# Tuning an antibody against bacterial RsfS

Let's begin with the surface our antibody covers on RsfS, the bacterial ribosomal silencing factor. It includes a loop with exposed backbone, strands that mix acidic and hydrophobic side chains, and a greasy stretch of helix. Every structure and binding outcome you will meet here is computed, not measured.

The target: MEEIKKVVELLDEKKGEDIKIIDVEGISPITDYMIIASAETQKHARTMAENVKVKMKKDLGVNCEHLDGYDNGEWIIMDYFDFLVHIFLKNTREFYDIENLYRDSKEVAIND

The starting antibody Fv: VH: QVQLQQSGADLVRPGASVKLSCTASGFTLKRRYIHWVKQRPEQGLEWIGRIKVRKGSKKYAPKFQDKATLTADTSSNTAYLQLSSLTSEDTAVYYCGRGKLLISWGQGTTLTVSS VL: DIVMTQSQKLMSTSVGDRVSITCKASQILINFIAWYQQKPGQSPKPLIYLATSRHTGVPDRFTGSGSGTDFTLTINNVQSDDLADYFCLQPLLNPLTFGAGTKLELK

Predicted structure:
Amino acid sequence: MEEIKKVVELLDEKKGEDIKIIDVEGISPITDYMIIASAETQKHARTMAENVKVKMKKDLGVNCEHLDGYDNGEWIIMDYFDFLVHIFLKNTREFYDIENLYRDSKEVAIND
Amino acid sequence: QVQLQQSGADLVRPGASVKLSCTASGFTLKRRYIHWVKQRPEQGLEWIGRIKVRKGSKKYAPKFQDKATLTADTSSNTAYLQLSSLTSEDTAVYYCGRGKLLISWGQGTTLTVSS
Amino acid sequence: DIVMTQSQKLMSTSVGDRVSITCKASQILINFIAWYQQKPGQSPKPLIYLATSRHTGVPDRFTGSGSGTDFTLTINNVQSDDLADYFCLQPLLNPLTFGAGTKLELK
Repeated sequence: MEEIKKVVELLDEKKGEDIKIIDVEGISPITDYMIIASAETQKHARTMAENVKVKMKKDLGVNCEHLDGYDNGEWIIMDYFDFLVHIFLKNTREFYDIENLYRDSKEVAIND
Repeated sequence: QVQLQQSGADLVRPGASVKLSCTASGFTLKRRYIHWVKQRPEQGLEWIGRIKVRKGSKKYAPKFQDKATLTADTSSNTAYLQLSSLTSEDTAVYYCGRGKLLISWGQGTTLTVSS
Repeated sequence: DIVMTQSQKLMSTSVGDRVSITCKASQILINFIAWYQQKPGQSPKPLIYLATSRHTGVPDRFTGSGSGTDFTLTINNVQSDDLADYFCLQPLLNPLTFGAGTKLELK
């Protein structure tokens, strides 16, 4: 949970929009949480991903195992051990409607 | 380099139990996902389940929930698949696989259940 | 369970050809698809993860494409060493499920 809060802070630091956390422990065998954020441009998405990758390692010693879609920038996936980070362009996020795919999941509030 | 070494072929009788092993070399199992996969020629690849080794957290495919038990021993760097109440349907090759997305596979263990 | 359908069970090709192997999911999987190559008597070898990303050491003539429900593994300039079975996998939803496989053989 500390790592997830840190990621949310780092996404927000670079002006990530509509940041949500979805608990998928009960439905996915490969991840416990998905952190979802929107970006305005491909460059904006890359900036958000870079900030998360660099500062998660610097501040918490936590490495991103896989980083996909960075060069394209429409949909970046960052693989952390217990969670995935998705950074979408807004229209790409609407098209896939990732939150609806996990309609049995619970949104997690970030208050503390 | 990085390898998953599985236990050798085994021949067992119906009704028995067996414990298959998957030993890591070149990396530690701690903080790793280890998957188990069953392969039969006509039925293809079937996912059995996975264990998160550090926490011992397990998930099983529904059809294997009463057949398989996944464990791990970090001191010996080994993951285990136990199969119970063996029948001829359990005759197969069993693979272990490393990583959330199955990025590395062991060589497989052939299990034969013969009356 | 999510069904992964590889409609082509067997494909015949020639060295130097371009081959496309398809995999269709029974529901939207975003880009959570992996591709594996398997030769007789061997364990599966990872080729592609997350629909388009090549695993280390995989030649760039292997490309993955698609999203949502329709996914493709393309082999450009087929080599004799590429003759094998090819499987897709969805690793996102419980239980993980594999396609039945596509065997690639020489004409």

Numbering runs sequentially along each chain, rather than by an antibody scheme. I label antibody residues heavy-chain or light-chain, and unlabelled ones belong to the target. Each mutant is built on the current lead and compared with it.

## Heavy-chain K100M and light-chain L93I

Heavy-chain K100, in CDR-H3, forms a salt bridge with D79, hydrogen-bonds to the backbone of Y80 and F81, and lies against I30. Light-chain L93, in CDR-L3, rests on Y102. With both replacements in place, the binder is predicted to fall far short of the starting design.

No reliable pose emerges, so we have no new contacts to read. Losing the charge is a plausible cause, but two things change at once.

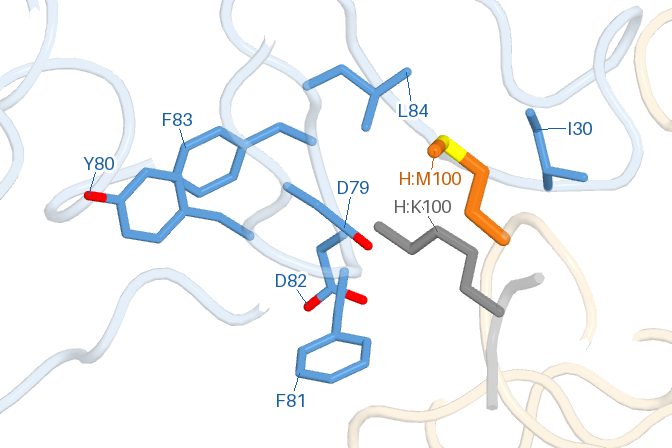
Heavy-chain K100M near I30, D79 and F81, with the old side chain gray, the new one orange and target residues blue. Dashes in these pictures mark polar contacts in a single prediction; the text goes by what most predictions agree on, which may be fewer bonds.

## Light-chain P91V

Light-chain P91, in CDR-L3, only grazes P29 and I30. Were the binder to take on valine here, the predicted result would be better binding.

Valine settles against I30, and light-chain N94 and heavy-chain K59 gain hydrogen bonds to the G26 backbone, although heavy-chain Y33 loses its backbone bonds. A branched hydrophobic side chain probably fills this spot better. We carry it forward.

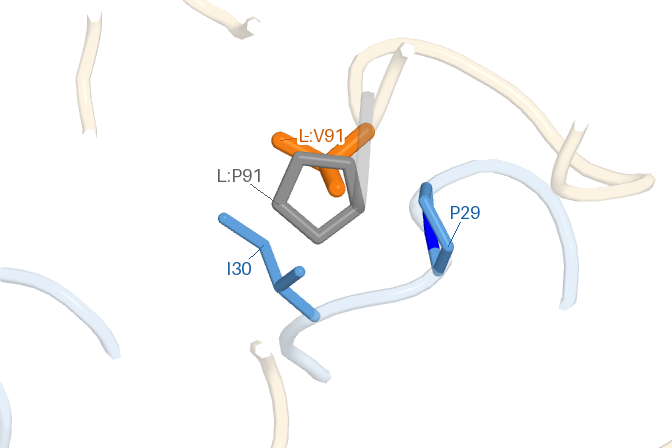
Light-chain P91V beside P29 and I30.

## Heavy-chain R32E and light-chain I30L

Both sit in first CDR loops: heavy-chain R32 leans on F81, and light-chain I30 on W75, Y96 and L101. The pair is likely an improvement.

The glutamate hardly reaches F81, while the leucine keeps its hydrophobic partners and adds I98. A better fit to the helix may explain the gain, though we cannot separate the replacements. Both join the current lead.

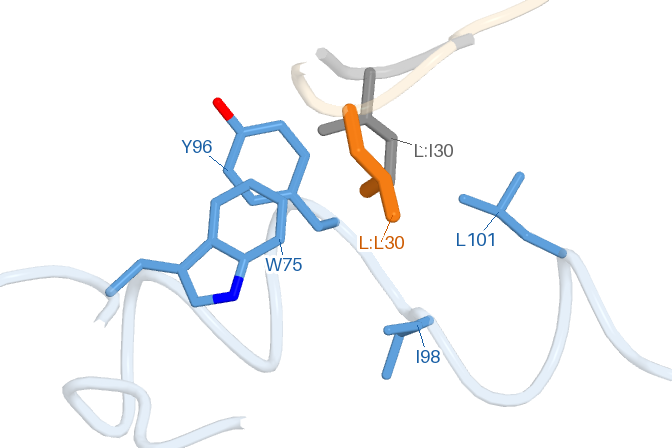
Light-chain I30L among W75, Y96, I98 and L101.

## Heavy-chain K100Q

Heavy-chain K100 now bonds to the backbone of I30 and F81, touches both residues and pairs with D79. If the binder is given glutamine, it will likely bind far worse.

Notice that glutamine keeps the backbone bonds and the packing. Only the salt bridge goes, which points to the positive charge as what matters.

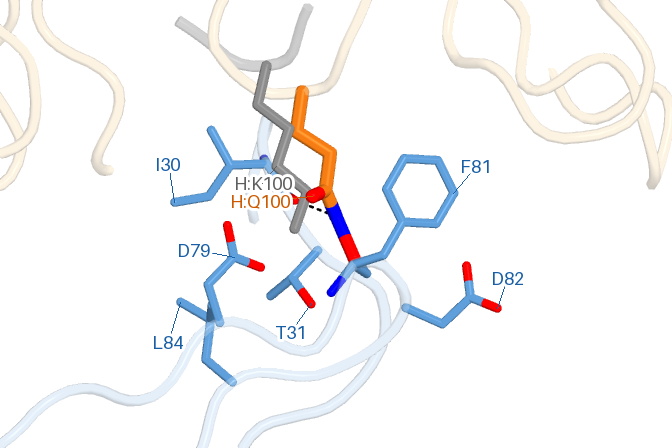
Heavy-chain K100Q near I30, D79 and F81.

## Light-chain N94A

Light-chain N94, in CDR-L3, hydrogen-bonds to the G26 backbone, pairs backbone to backbone with I27, and touches P29. In silico, the alanine mutant's affinity drops far below that of the current lead.

Only the I27 bond survives, and light-chain F32 and heavy-chain K100 lose contacts with I30. The asparagine may help hold this target loop in position.

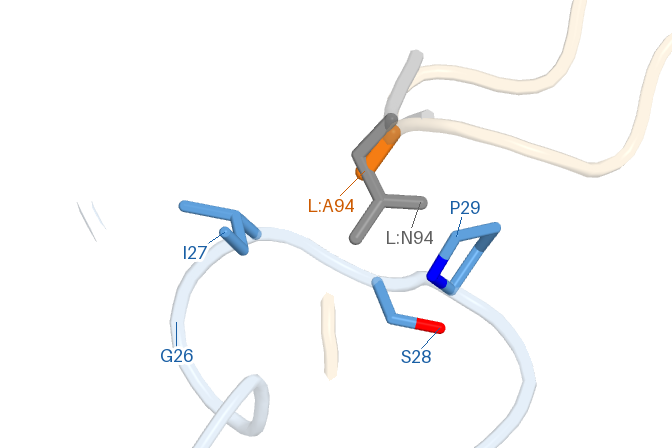
Light-chain N94A along G26, I27, S28 and P29.

## Light-chain F32Y and L93I

Light-chain F32, in CDR-L1, contacts I30, and light-chain L93 contacts Y102. With these two replacements, the binder is predicted to underperform the current lead.

Tyrosine adds L84 and a hydrogen bond to H86, but isoleucine shifts to I27, and light-chain L92 loses its backbone bond to Y102. Perhaps the weaker hold on Y102 outweighs the gains.

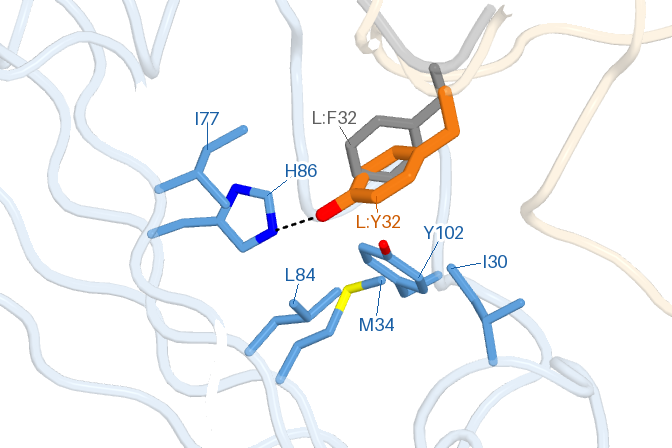
Light-chain F32Y near I30, L84 and H86.

## Light-chain S53N and L93Q

Light-chain S53, in CDR-L2, hydrogen-bonds to D68, while light-chain L93 lies on Y102. Were the binder to take on both replacements, we would expect a loss of binding.

Asparagine preserves the D68 bond, but glutamine leaves Y102 and only brushes I27 and P29. That makes the lost leucine the likelier cause, without proving it.

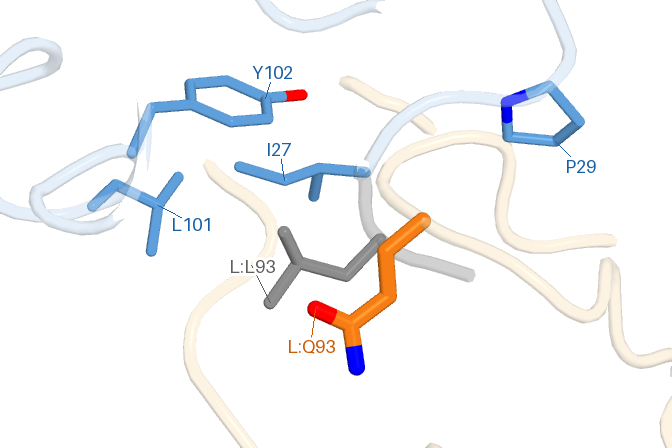
Light-chain L93Q near I27, P29 and Y102.

## Heavy-chain K100I and light-chain N94L

Here we replace the lysine that pairs with D79 and the asparagine that bonds to G26. The combination is likely a major setback.

Isoleucine touches I30, D79 and F81, and leucine spreads along G26 through P29. Neither side chain can hydrogen-bond, and hydrophobic contact apparently cannot stand in for the lost polar interactions.

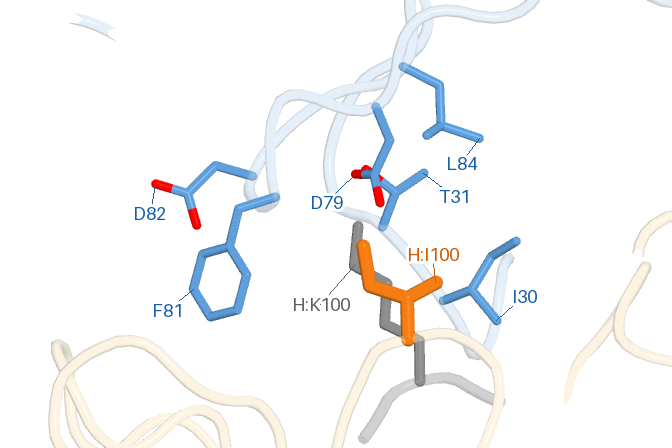
Heavy-chain K100I near I30, D79 and F81.

## Light-chain N94S

We return to light-chain N94 and its contacts with G26, I27 and P29. If the binder is given serine, it will likely bind much more weakly.

Serine retains I27 and P29 but seems too short to reach G26. The same neighbouring contacts with I30 disappear as with alanine, so a small polar group looks insufficient by itself.

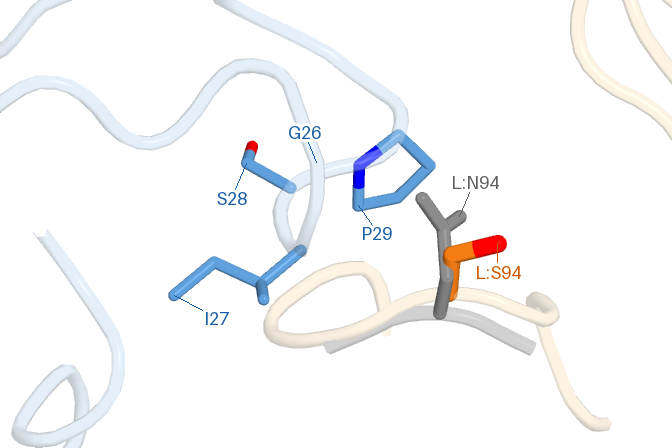
Light-chain N94S along G26, I27, S28 and P29.

## Light-chain L92S and N94S

Now that same serine is paired with a replacement of light-chain L92, which rests on Y102 and bonds to it through its backbone. In silico, this mutant's affinity is on par with the current lead's.

The Y102 bond stays, the G26 bond is still missing, and this time the I30 contacts survive. Since light-chain N94S alone fares so poorly, light-chain L92S evidently compensates, perhaps by giving the loop room to settle. We keep the current lead.

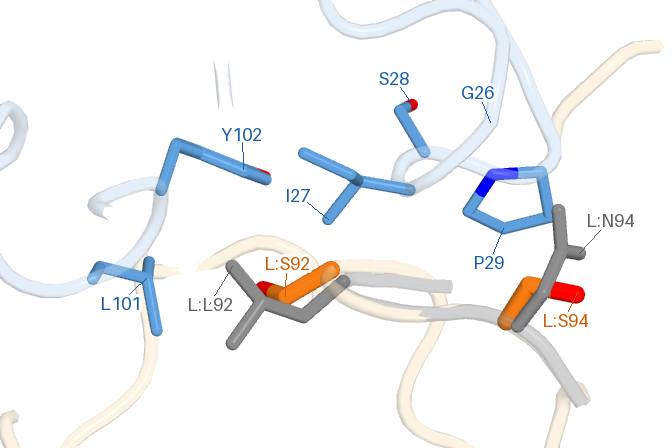
Light-chain N94S and L92S near G26, I27, P29 and Y102.

## Heavy-chain K100P and light-chain L93I

The outgoing lysine holds D79 and the nearby backbone, and the outgoing leucine holds Y102. With these replacements in place, the binder is predicted to trail the current lead badly.

Proline touches I30 and F81 but offers neither charge nor a hydrogen-bond donor, and isoleucine barely meets Y102. A new salt bridge from heavy-chain R31 to D82 apparently cannot make up the difference.

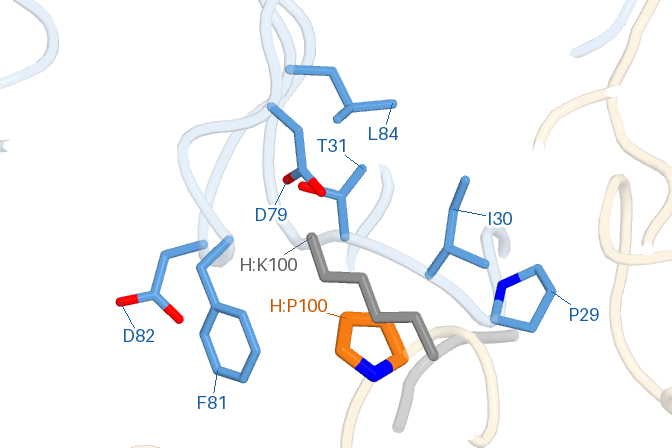
Heavy-chain K100P near I30, D79 and F81.

## Light-chain F32L

Light-chain F32 presses its ring against I30. Were the binder to take on leucine, the expected result would be weaker binding.

Leucine loses I30 and only skims M34, L84 and Y102. The larger ring probably fills this space better, though the earlier tyrosine mutant cautions that a ring is no guarantee.

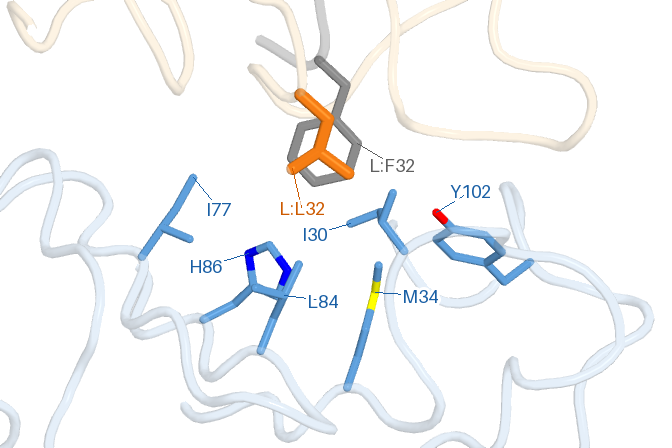
Light-chain F32L near I30, M34, L84 and Y102.

## Heavy-chain K59N

Heavy-chain K59, in CDR-H2, hydrogen-bonds to the G26 backbone. Asparagine here is likely a wash.

The shorter side chain scarcely reaches G26, which suggests that this bond contributes little. The current lead stands.

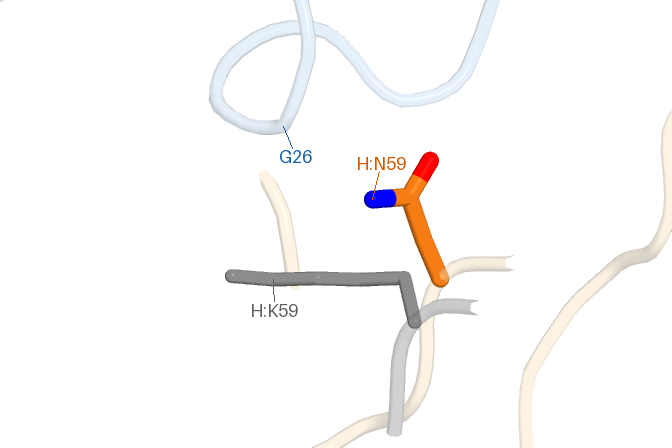
Heavy-chain K59N beside G26.

## Light-chain Y49D and L92F

Light-chain Y49, in the framework, just brushes H66, and light-chain L92 lies against Y102. If the binder is given both replacements, it will likely bind no differently.

Aspartate makes no lasting contact, while phenylalanine keeps Y102 and adds L101. Either both changes matter little or they cancel, and we keep neither.

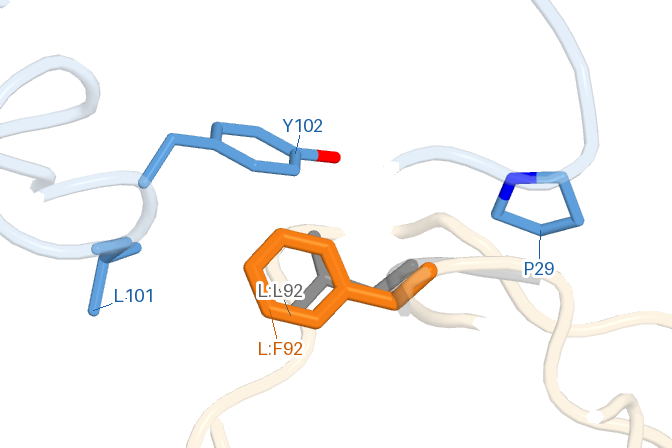
Light-chain L92F near P29, L101 and Y102.

## Heavy-chain K100Y

Heavy-chain K100, with its salt bridge and backbone bonds, now gives way to an aromatic ring. In silico, affinity declines relative to the current lead.

Tyrosine contacts I30, H66, D79 and L84 but makes none of lysine's polar interactions. That broad packing may explain why the predicted loss is milder than with glutamine.

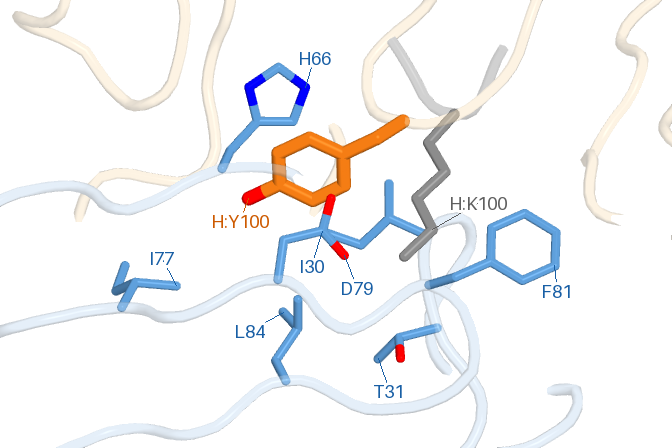
Heavy-chain K100Y among I30, H66, D79 and L84.

## Heavy-chain Y33S and S57R

Heavy-chain Y33, in CDR-H1, rests on I30 and F81, whereas heavy-chain S57, in CDR-H2, has no stable partner. With both replaced, the binder is predicted to match the current lead.

Serine loses touch with the target, and arginine only grazes E25. New interactions, from heavy-chain R50 to E25 and light-chain N31 to D68, may offset the missing ring. Neither replacement goes forward.

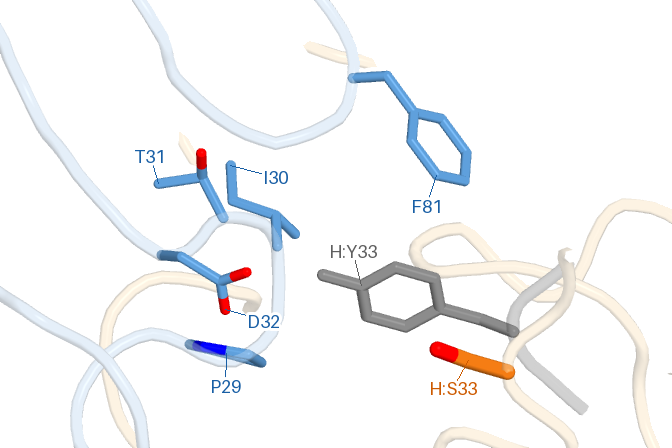
Heavy-chain Y33S near I30 and F81.

## Light-chain L92A and L96M

Both are in CDR-L3, where light-chain L92 contacts Y102 and light-chain L96 contacts P29. Were the binder to take on this pair, we would predict improved binding.

Alanine keeps the backbone bond to Y102, and methionine stays on P29. Heavy-chain Y33, W47 and K52 gain contacts while others loosen around I30 and F81, so the contacts give no clear explanation. The small side chain echoes light-chain L92S, but neither replacement can claim the credit alone. This becomes the current lead.

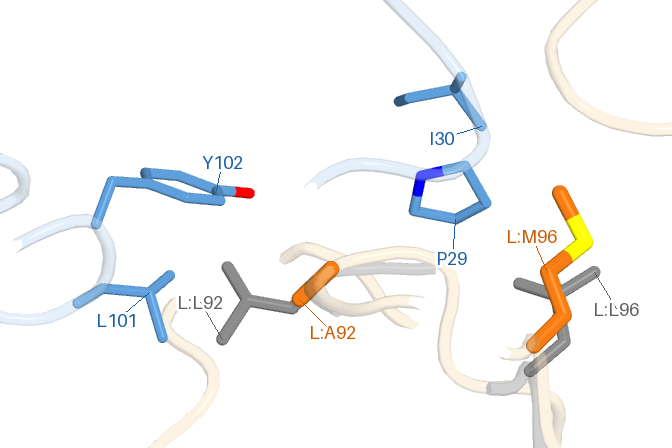
Light-chain L92A and L96M near P29, I30, L101 and Y102.

## What this target wants

That last mutant is our best design, with a confidently modelled interface and far better predicted binding than the start. It carries heavy-chain R32E and light-chain I30L, P91V, L92A and L96M.

Its sequence: VH: QVQLQQSGADLVRPGASVKLSCTASGFTLKREYIHWVKQRPEQGLEWIGRIKVRKGSKKYAPKFQDKATLTADTSSNTAYLQLSSLTSEDTAVYYCGRGKLLISWGQGTTLTVSS VL: DIVMTQSQKLMSTSVGDRVSITCKASQILLNFIAWYQQKPGQSPKPLIYLATSRHTGVPDRFTGSGSGTDFTLTINNVQSDDLADYFCLQVALNPMTFGAGTKLELK

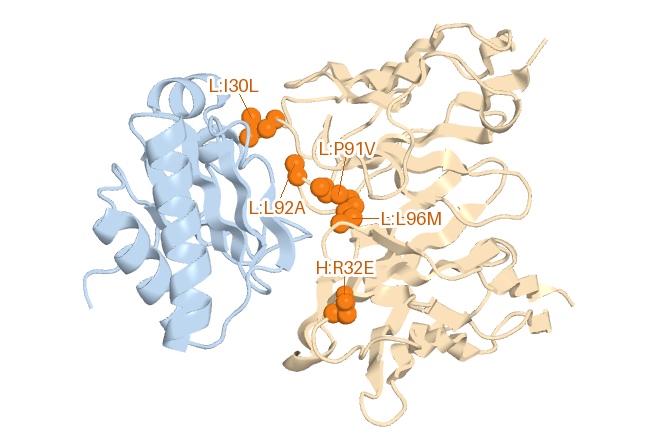
The final complex, with the target pale blue, the binder pale orange and side chains that differ from the start as orange spheres.

Above all, the predictions favor lysine at heavy-chain 100, facing D79 and the neighbouring backbone. Every mutant that removes it loses ground, even when the packing survives. Heavy-chain K52 and K55 add positive charge opposite D32 and D82, though we never test them.

On the light chain, the predictions favor hydrophobic side chains: valine at 91 against I30, leucine at 30 against W75 and the helix, phenylalanine at 32, and leucine at 93 beside Y102. Light-chain 92 bonds through its backbone and can be small, and light-chain 96 covers P29 with leucine or methionine. Asparagine is the safest choice at light-chain 94, with serine tolerated only alongside light-chain L92S.

So avoid neutralizing the partner of D79, shrinking light-chain N94 on its own, or trading polar interactions for hydrophobic bulk. In these models, extra contacts alone do not promise better binding.